Q: The target is a bacterial bleomycin resistance protein: MPDRATPNLPSSDFDATESFYASLGFERASRDPGWMVLERGRLTLEFFPFPGLKPDRSNFACCLRLDDLEGFYAVCLEAGIEEKAEGFPRLHPPGDKKLMAALIDPDGTLLRLIRN

The starting design is a helical minibinder of 83 residues: SEAEEKARIIDELRTEYLRLRDQVLKLFLKDVVSKKEVDDLVGEMENLQRRIVAAGPSEEGDFMYNNLGQLIRDAQDLYRQQQ

Computed backbone of the complex, before any changes:
């Protein structure tokens, strides 16, 4: 496996986080009470527990750089995530040229969805 | 105390950071964004970056500063992709 860096993101509830990202096609790579790793193809996200996290006060973020932005966005819509200005989780759709979009997860984390 | 004062300052900066972040994300919902609204929003974000630097080093301040840089790029790219 080539060298890579991975984002470290908060989770208020590992069961809820795993279920949410599973609906987007992520699978558990590893998990114990202090750390969880989820993977989808070449994407790796790592989670640490943050039980007191308030989603509307969270400033955590990372980028997902995607060959198939439109496909991933469609998976998010199929999972039932709403396009809306507020609330958690939510989506912000790509523009006309389909270069970027955004996903806010249930814990308030911003995932910037960037077309490669 | 000095620590309590810094915590209050960081809390105010976080409120502004989240407001500006959400304004950038609202641009994603628009069919057309204007150069003026992007430039105004970028100006506000750059000012917030200066306020974060003025508050001194902190892990949360560093996160906000760096994420503002990415949001500035996002706002400018939303306008640019219309061209």

What does the site on the target look like?

A: Its strands carry hydrophobic Met100, Ala102 and Leu110, along with His92, Arg90 and Arg112. Loop residues from Asp56 to Phe60 and from Pro93 to Leu99 also contribute. The starting design has no reliably modelled position on the target. All structures and outcomes here are computed predictions rather than measurements.

Q: What does Arg14Trp do in the binder's first helix?

A: It ranks worse than the start, which remains the working design. A flexible, positive side chain becomes a bulky aromatic one, but neither version docks convincingly, so contacts cannot explain the difference.

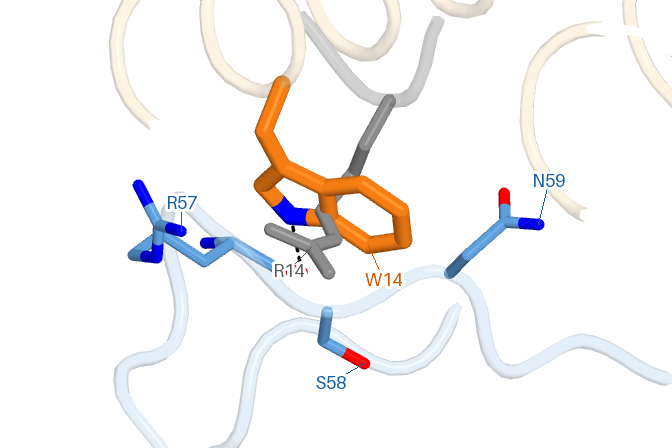
Arg14Trp near target Arg57, Ser58 and Asn59, with the old side chain gray, the new one orange and target residues blue. Each close-up shows one of several predicted models, with close polar atoms joined by dashes; the description keeps to bonds found in a majority of the models.

Q: And Leu78Glu, in the third helix?

A: Predicted binding is weaker, and the mutation is dropped. It puts a negative charge in place of a hydrophobic side chain. The binder's placement is still uncertain, which leaves the cause open.

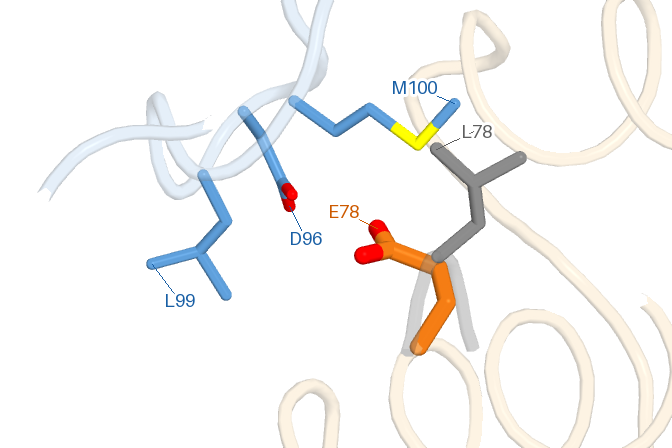
Leu78Glu with target Asp96, Leu99 and Met100.

Q: What about Leu29Gly, at the end of the first helix?

A: The modelled interaction gets much stronger. The binder now takes a well-defined position, with the backbone of its Gly29 hydrogen-bonded to the backbone of target Pro93. Glycine has no side chain and allows unusual backbone angles, so it may let the helix end fit closely against this loop. The Leu29Gly variant becomes the working design.

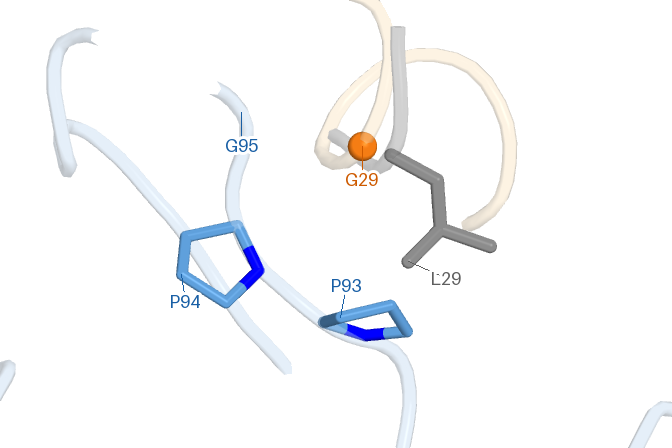
Leu29Gly beside target Pro93, Pro94 and Gly95, with the old binder laid onto the new pose.

Q: On that background, how does Arg14Tyr/Gln82Ser fare?

A: It ranks far worse. In the working design, binder Arg14 lies against target Arg57 despite their shared charge, while Gln82, in the third helix, only grazes target Lys97. The double mutant has no dependable placement. Position 14 has more contact to lose, but the two effects cannot be separated.

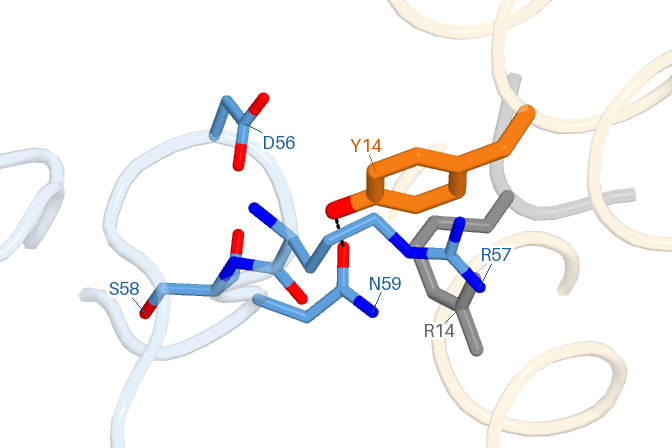
Arg14Tyr with target Asp56, Arg57, Ser58 and Asn59.

Q: What happens with Leu25Ile/Asp77Gly, in the first and third helices?

A: Predicted binding weakens. Isoleucine meets the same target residues as leucine, namely His92, Ala102 and Leu110, while glycine gives up a faint contact with target Met100. Binder Asp11, Thr15 and Leu18 even gain contacts with target Arg57, so the contacts do not readily explain the decline. Both new residues favor helices less than those they replace, which might contribute.

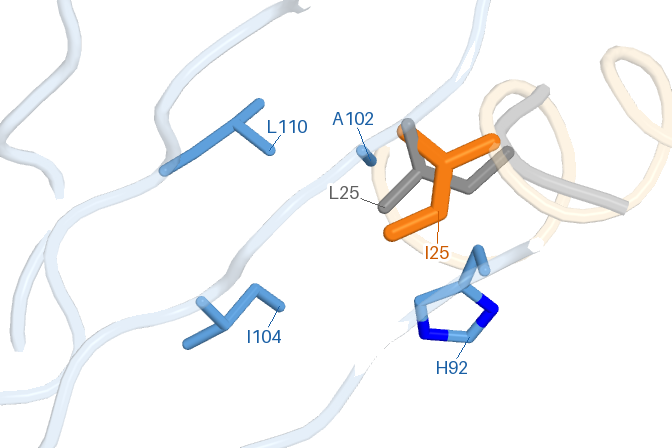
Leu25Ile among target His92, Ala102, Ile104 and Leu110.

Q: And Asp31Asn/Gln82Glu?

A: The ranking is essentially unchanged, and the pair is not kept. Binder Asp31, in a loop, rests against target Asp96 and hydrogen-bonds to its backbone, bringing two negative charges together. Asparagine keeps those contacts, removes the repulsion and also bonds to the side chain. Binder position 82 still just brushes target Lys97, and binder Glu60 gains a hydrogen bond to target Asn59. The tidier chemistry brings no clear net benefit.

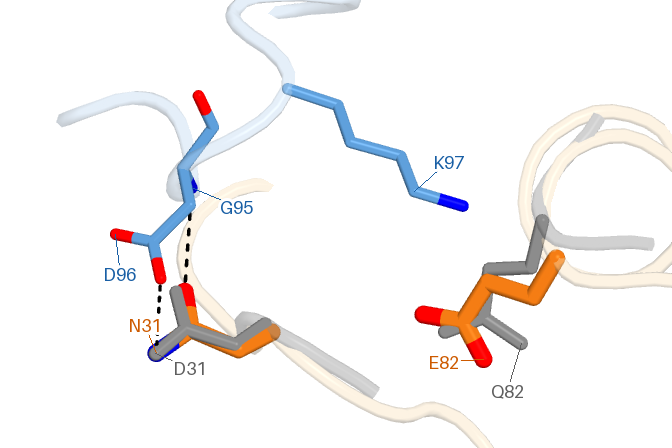
Asp31Asn/Gln82Glu with target Gly95, Asp96 and Lys97.

Q: What does Tyr17Trp do in the first helix?

A: The modelled interaction gets weaker. Either ring sits against target Asn59, but with tryptophan present, binder Met64 loses its own contact with that residue. The larger ring may disturb how the first and third helices share this loop.

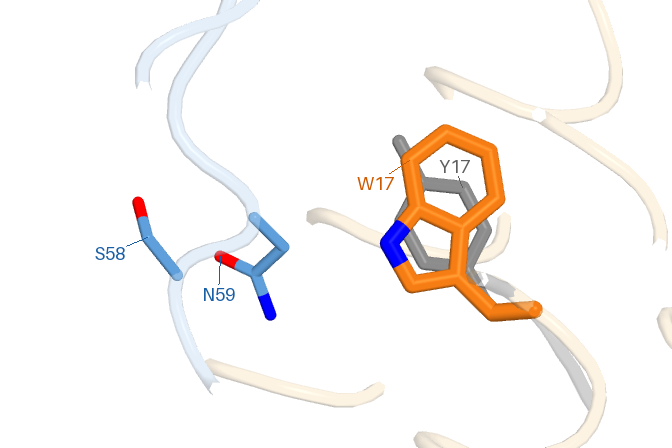
Tyr17Trp beside target Ser58 and Asn59.

Q: How about Leu25Gln alone?

A: Predicted binding is much weaker. Binder Leu25 nestles against target His92, Ala102 and Leu110, and with glutamine there the complex is no longer modelled with confidence. This single mutation isolates the position. A polar amide is probably a poor match for a largely hydrophobic patch, where it would shed water with few hydrogen bonds in return.

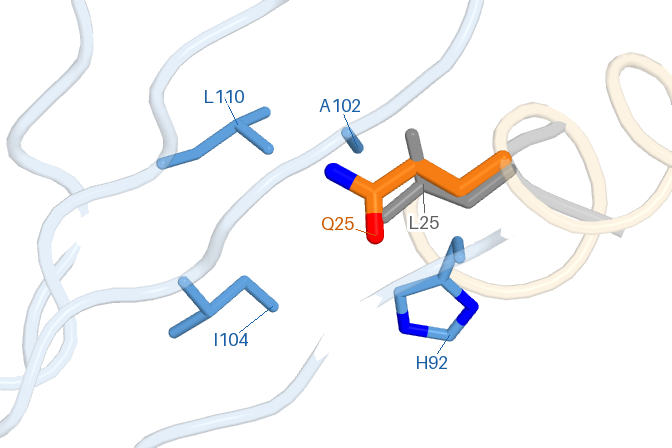
Leu25Gln laid onto the earlier design's pose, with target His92, Ala102, Ile104 and Leu110.

Q: What comes of Arg21Phe/Asp31Tyr?

A: That design ranks far worse. Binder Arg21, in the first helix, normally touches target Leu110 and lies near the positive target Arg90, while binder Asp31 bonds to the backbone of target Asp96. The mutations remove both like-charge pairings, yet no clear docking remains. The rings may be too bulky, though either mutation could be responsible.

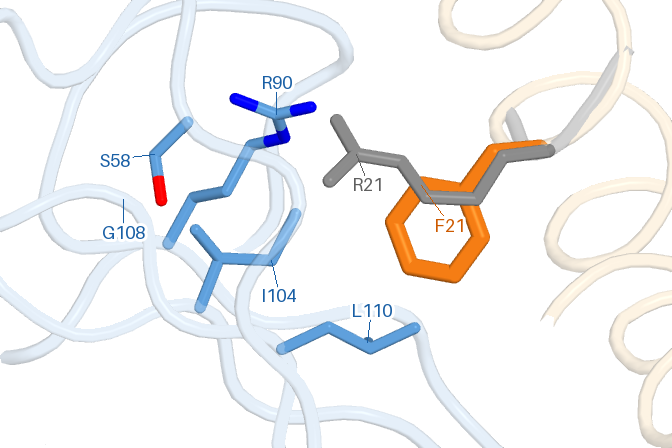
Arg21Phe laid onto the earlier design's pose, near target Arg90, Ile104 and Leu110.

Q: And Arg21Lys/Leu25Glu?

A: The modelled interaction gets much weaker. Both original binder residues contact target Leu110, and the variant cannot be placed reliably. Lysine preserves the charge at 21, whereas glutamate brings a charge to the hydrophobic patch beneath 25. A penalty for burying it would agree with Leu25Gln, although the lysine may also matter.

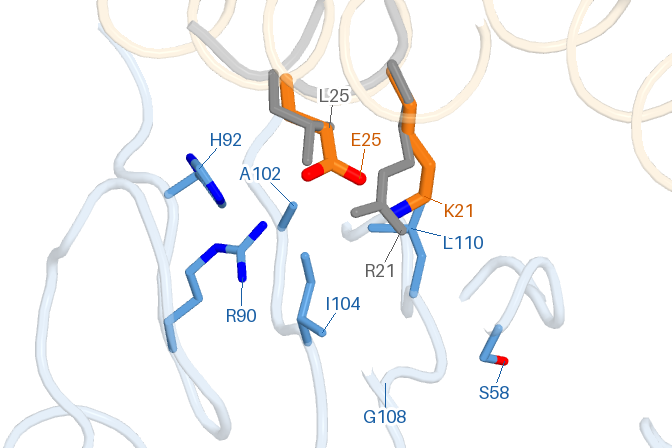
Arg21Lys/Leu25Glu laid onto the earlier design's pose, near target Arg90, His92, Ala102 and Leu110.

Q: How does Phe28Trp/Met64Gln compare with the working design?

A: It ranks far worse. Binder Phe28, late in the first helix, covers target Met100, Ala101 and Ala102 and makes a backbone hydrogen bond with target Gly95. Binder Met64, in the third helix, leans on target Asn59. With both changed, the arrangement becomes uncertain. Tryptophan could overfill the space, glutamine could pack less well than methionine, or both.

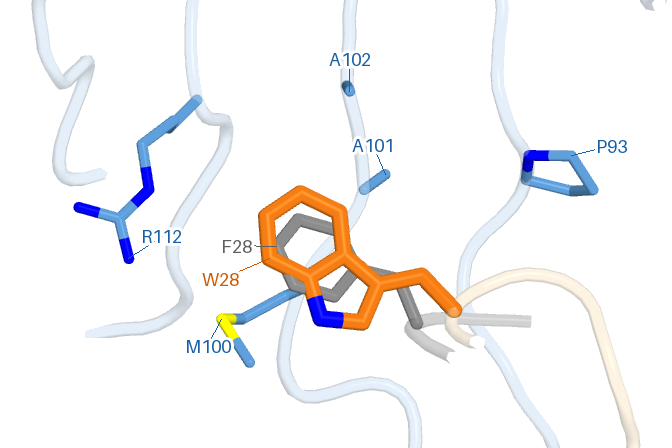
Phe28Trp with target Pro93, Met100, Ala101, Ala102 and Arg112.

Q: What about Arg14His/Asp74Ile?

A: Predicted binding is far weaker, and the binder has no settled position. Its Asp74, in the third helix, ordinarily touches target Met100 and forms a salt bridge with target Arg112, which isoleucine cannot do. Histidine also lacks the reach of binder Arg14 toward target Arg57. Either loss is a plausible cause.

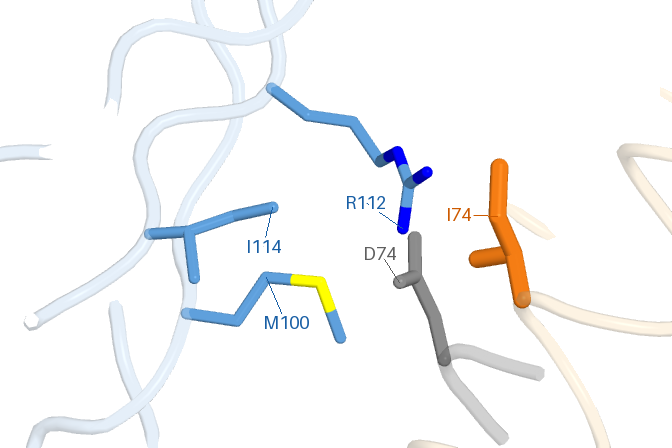
Asp74Ile with target Met100, Arg112 and Ile114.

Q: What does the charge reversal Arg80Glu do?

A: The ranking stays about level, so the working design keeps arginine. Neither residue at this third-helix position makes lasting contact with the target, which probably explains the tolerance.

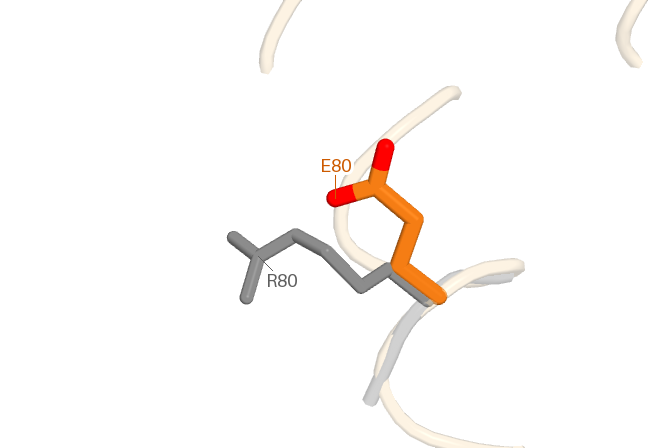
Arg80Glu, with no target residue close enough to be drawn.

Q: And Asp39Asn, in the second helix?

A: Predicted binding is much the same, and the mutation is not carried forward. Neither the acid nor its neutral amide steadily engages the target, so this charge appears to matter little to the interface.

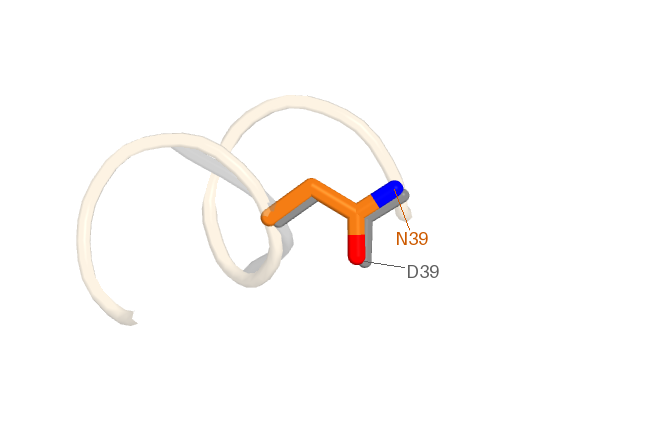
Asp39Asn, with no target residue near enough to show.

Q: What happens with Gln70Asp/Gln81Glu, both in the third helix?

A: The modelled interaction gets stronger, and both mutations join Leu29Gly in the working design. Binder Gln70 hydrogen-bonds to target Arg112, whereas aspartate lies against it and forms a salt bridge. Position 81 only skims target Lys97 and Leu99 before and after, and binder Glu60 gains a hydrogen bond to target Asn59. The new charge pair is the likeliest explanation, but neither mutation is assessed alone.

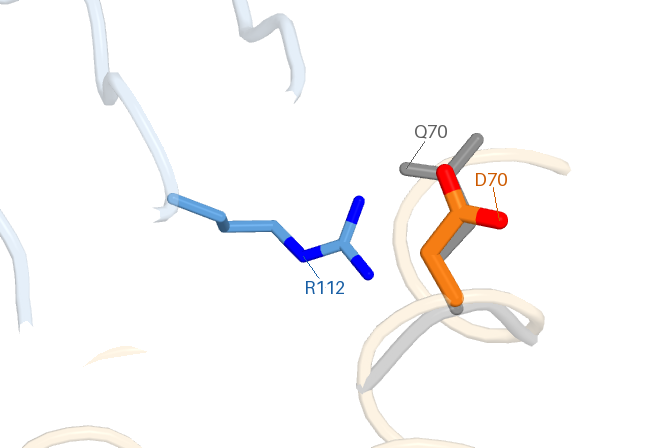
Gln70Asp beside target Arg112.

Q: From there, how does Arg21Leu/Glu60Asn fare?

A: It ranks far worse, with no trustworthy docking. The mutations replace binder Arg21, which rests on target Leu110, and third-helix Glu60, which bonds to target Asn59. Both replacements are shorter and uncharged and may not reach those partners, but their separate effects are unknown.

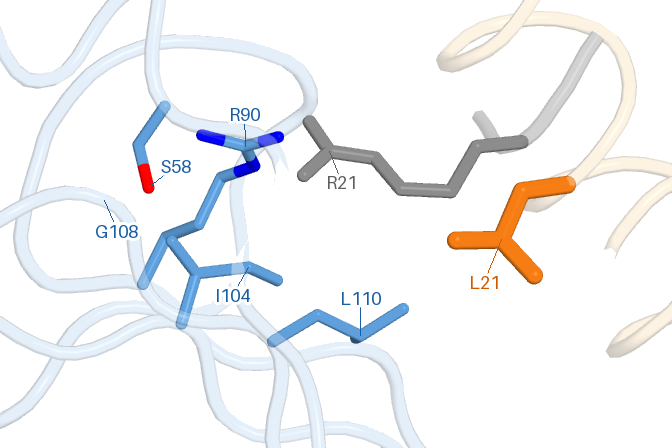
Arg21Leu with target Ser58, Arg90, Ile104, Gly108 and Leu110.

Q: And Leu78Met?

A: Predicted binding hardly changes, so leucine stays. Both side chains lie against target Leu99 and Met100, although binder Phe28 loses its contact with target Ala102 in the variant. Methionine is hydrophobic and similar in size, and seems to serve about as well.

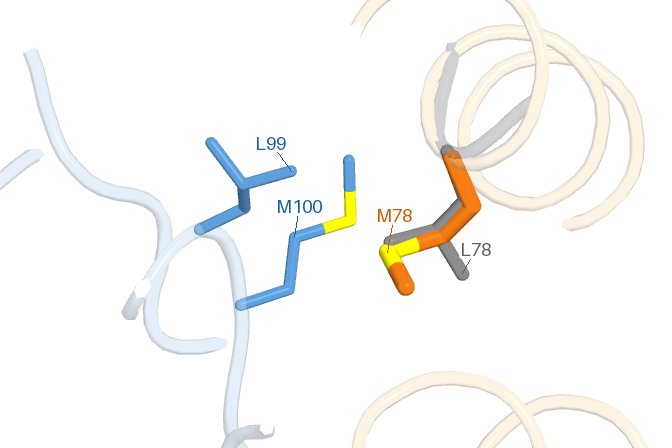
Leu78Met against target Leu99 and Met100.

Q: Which design ranks best overall?

A: The one carrying Leu29Gly/Gln70Asp/Gln81Glu, which ranks far better than the start and has a confidently predicted interface. Its sequence is: SEAEEKARIIDELRTEYLRLRDQVLKLFGKDVVSKKEVDDLVGEMENLQRRIVAAGPSEEGDFMYNNLGDLIRDAQDLYREQQ

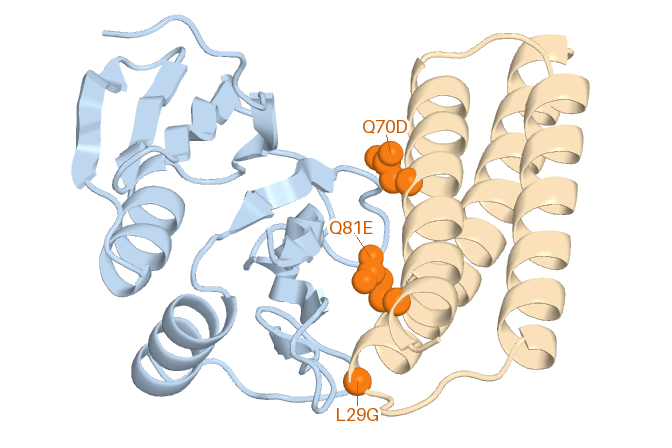
The whole final complex, with the target pale blue, the binder pale orange and the side chains that differ from the start as orange spheres.

Q: What does this target want from a binder?

A: The predictions favor an interface carried by the binder's first and third helices. On the first, they favor glycine at 29, where the binder's backbone meets the target loop around Pro93. Nearby, hydrophobic Leu25 and Phe28 cover the target's strands around Ala102. The evidence is clearest at 29 and 25, where single mutations have large effects.

Around that core, the favored design offers acids to the target's arginines: binder Asp11 to Arg57, Asp22 to Arg90, and Asp70 and Asp74 to Arg112. The first two pairings are modelled but never varied. Binder Tyr17, Glu60, Met64 and Asn67 gather around target Asn59, and binder Phe63 meets target Phe60. Leucine or methionine suits binder position 78, while 39 and 80 tolerate the charge changes tried.

The predictions disfavor leucine at binder position 29, a polar side chain at 25 and tryptophan at 17. They also argue for caution with binder Arg14 and Arg21. Both sit near positive target residues, yet every design replacing either ranks worse, though usually alongside another mutation. A nearby like charge is not reason enough to remove a side chain that also provides packing.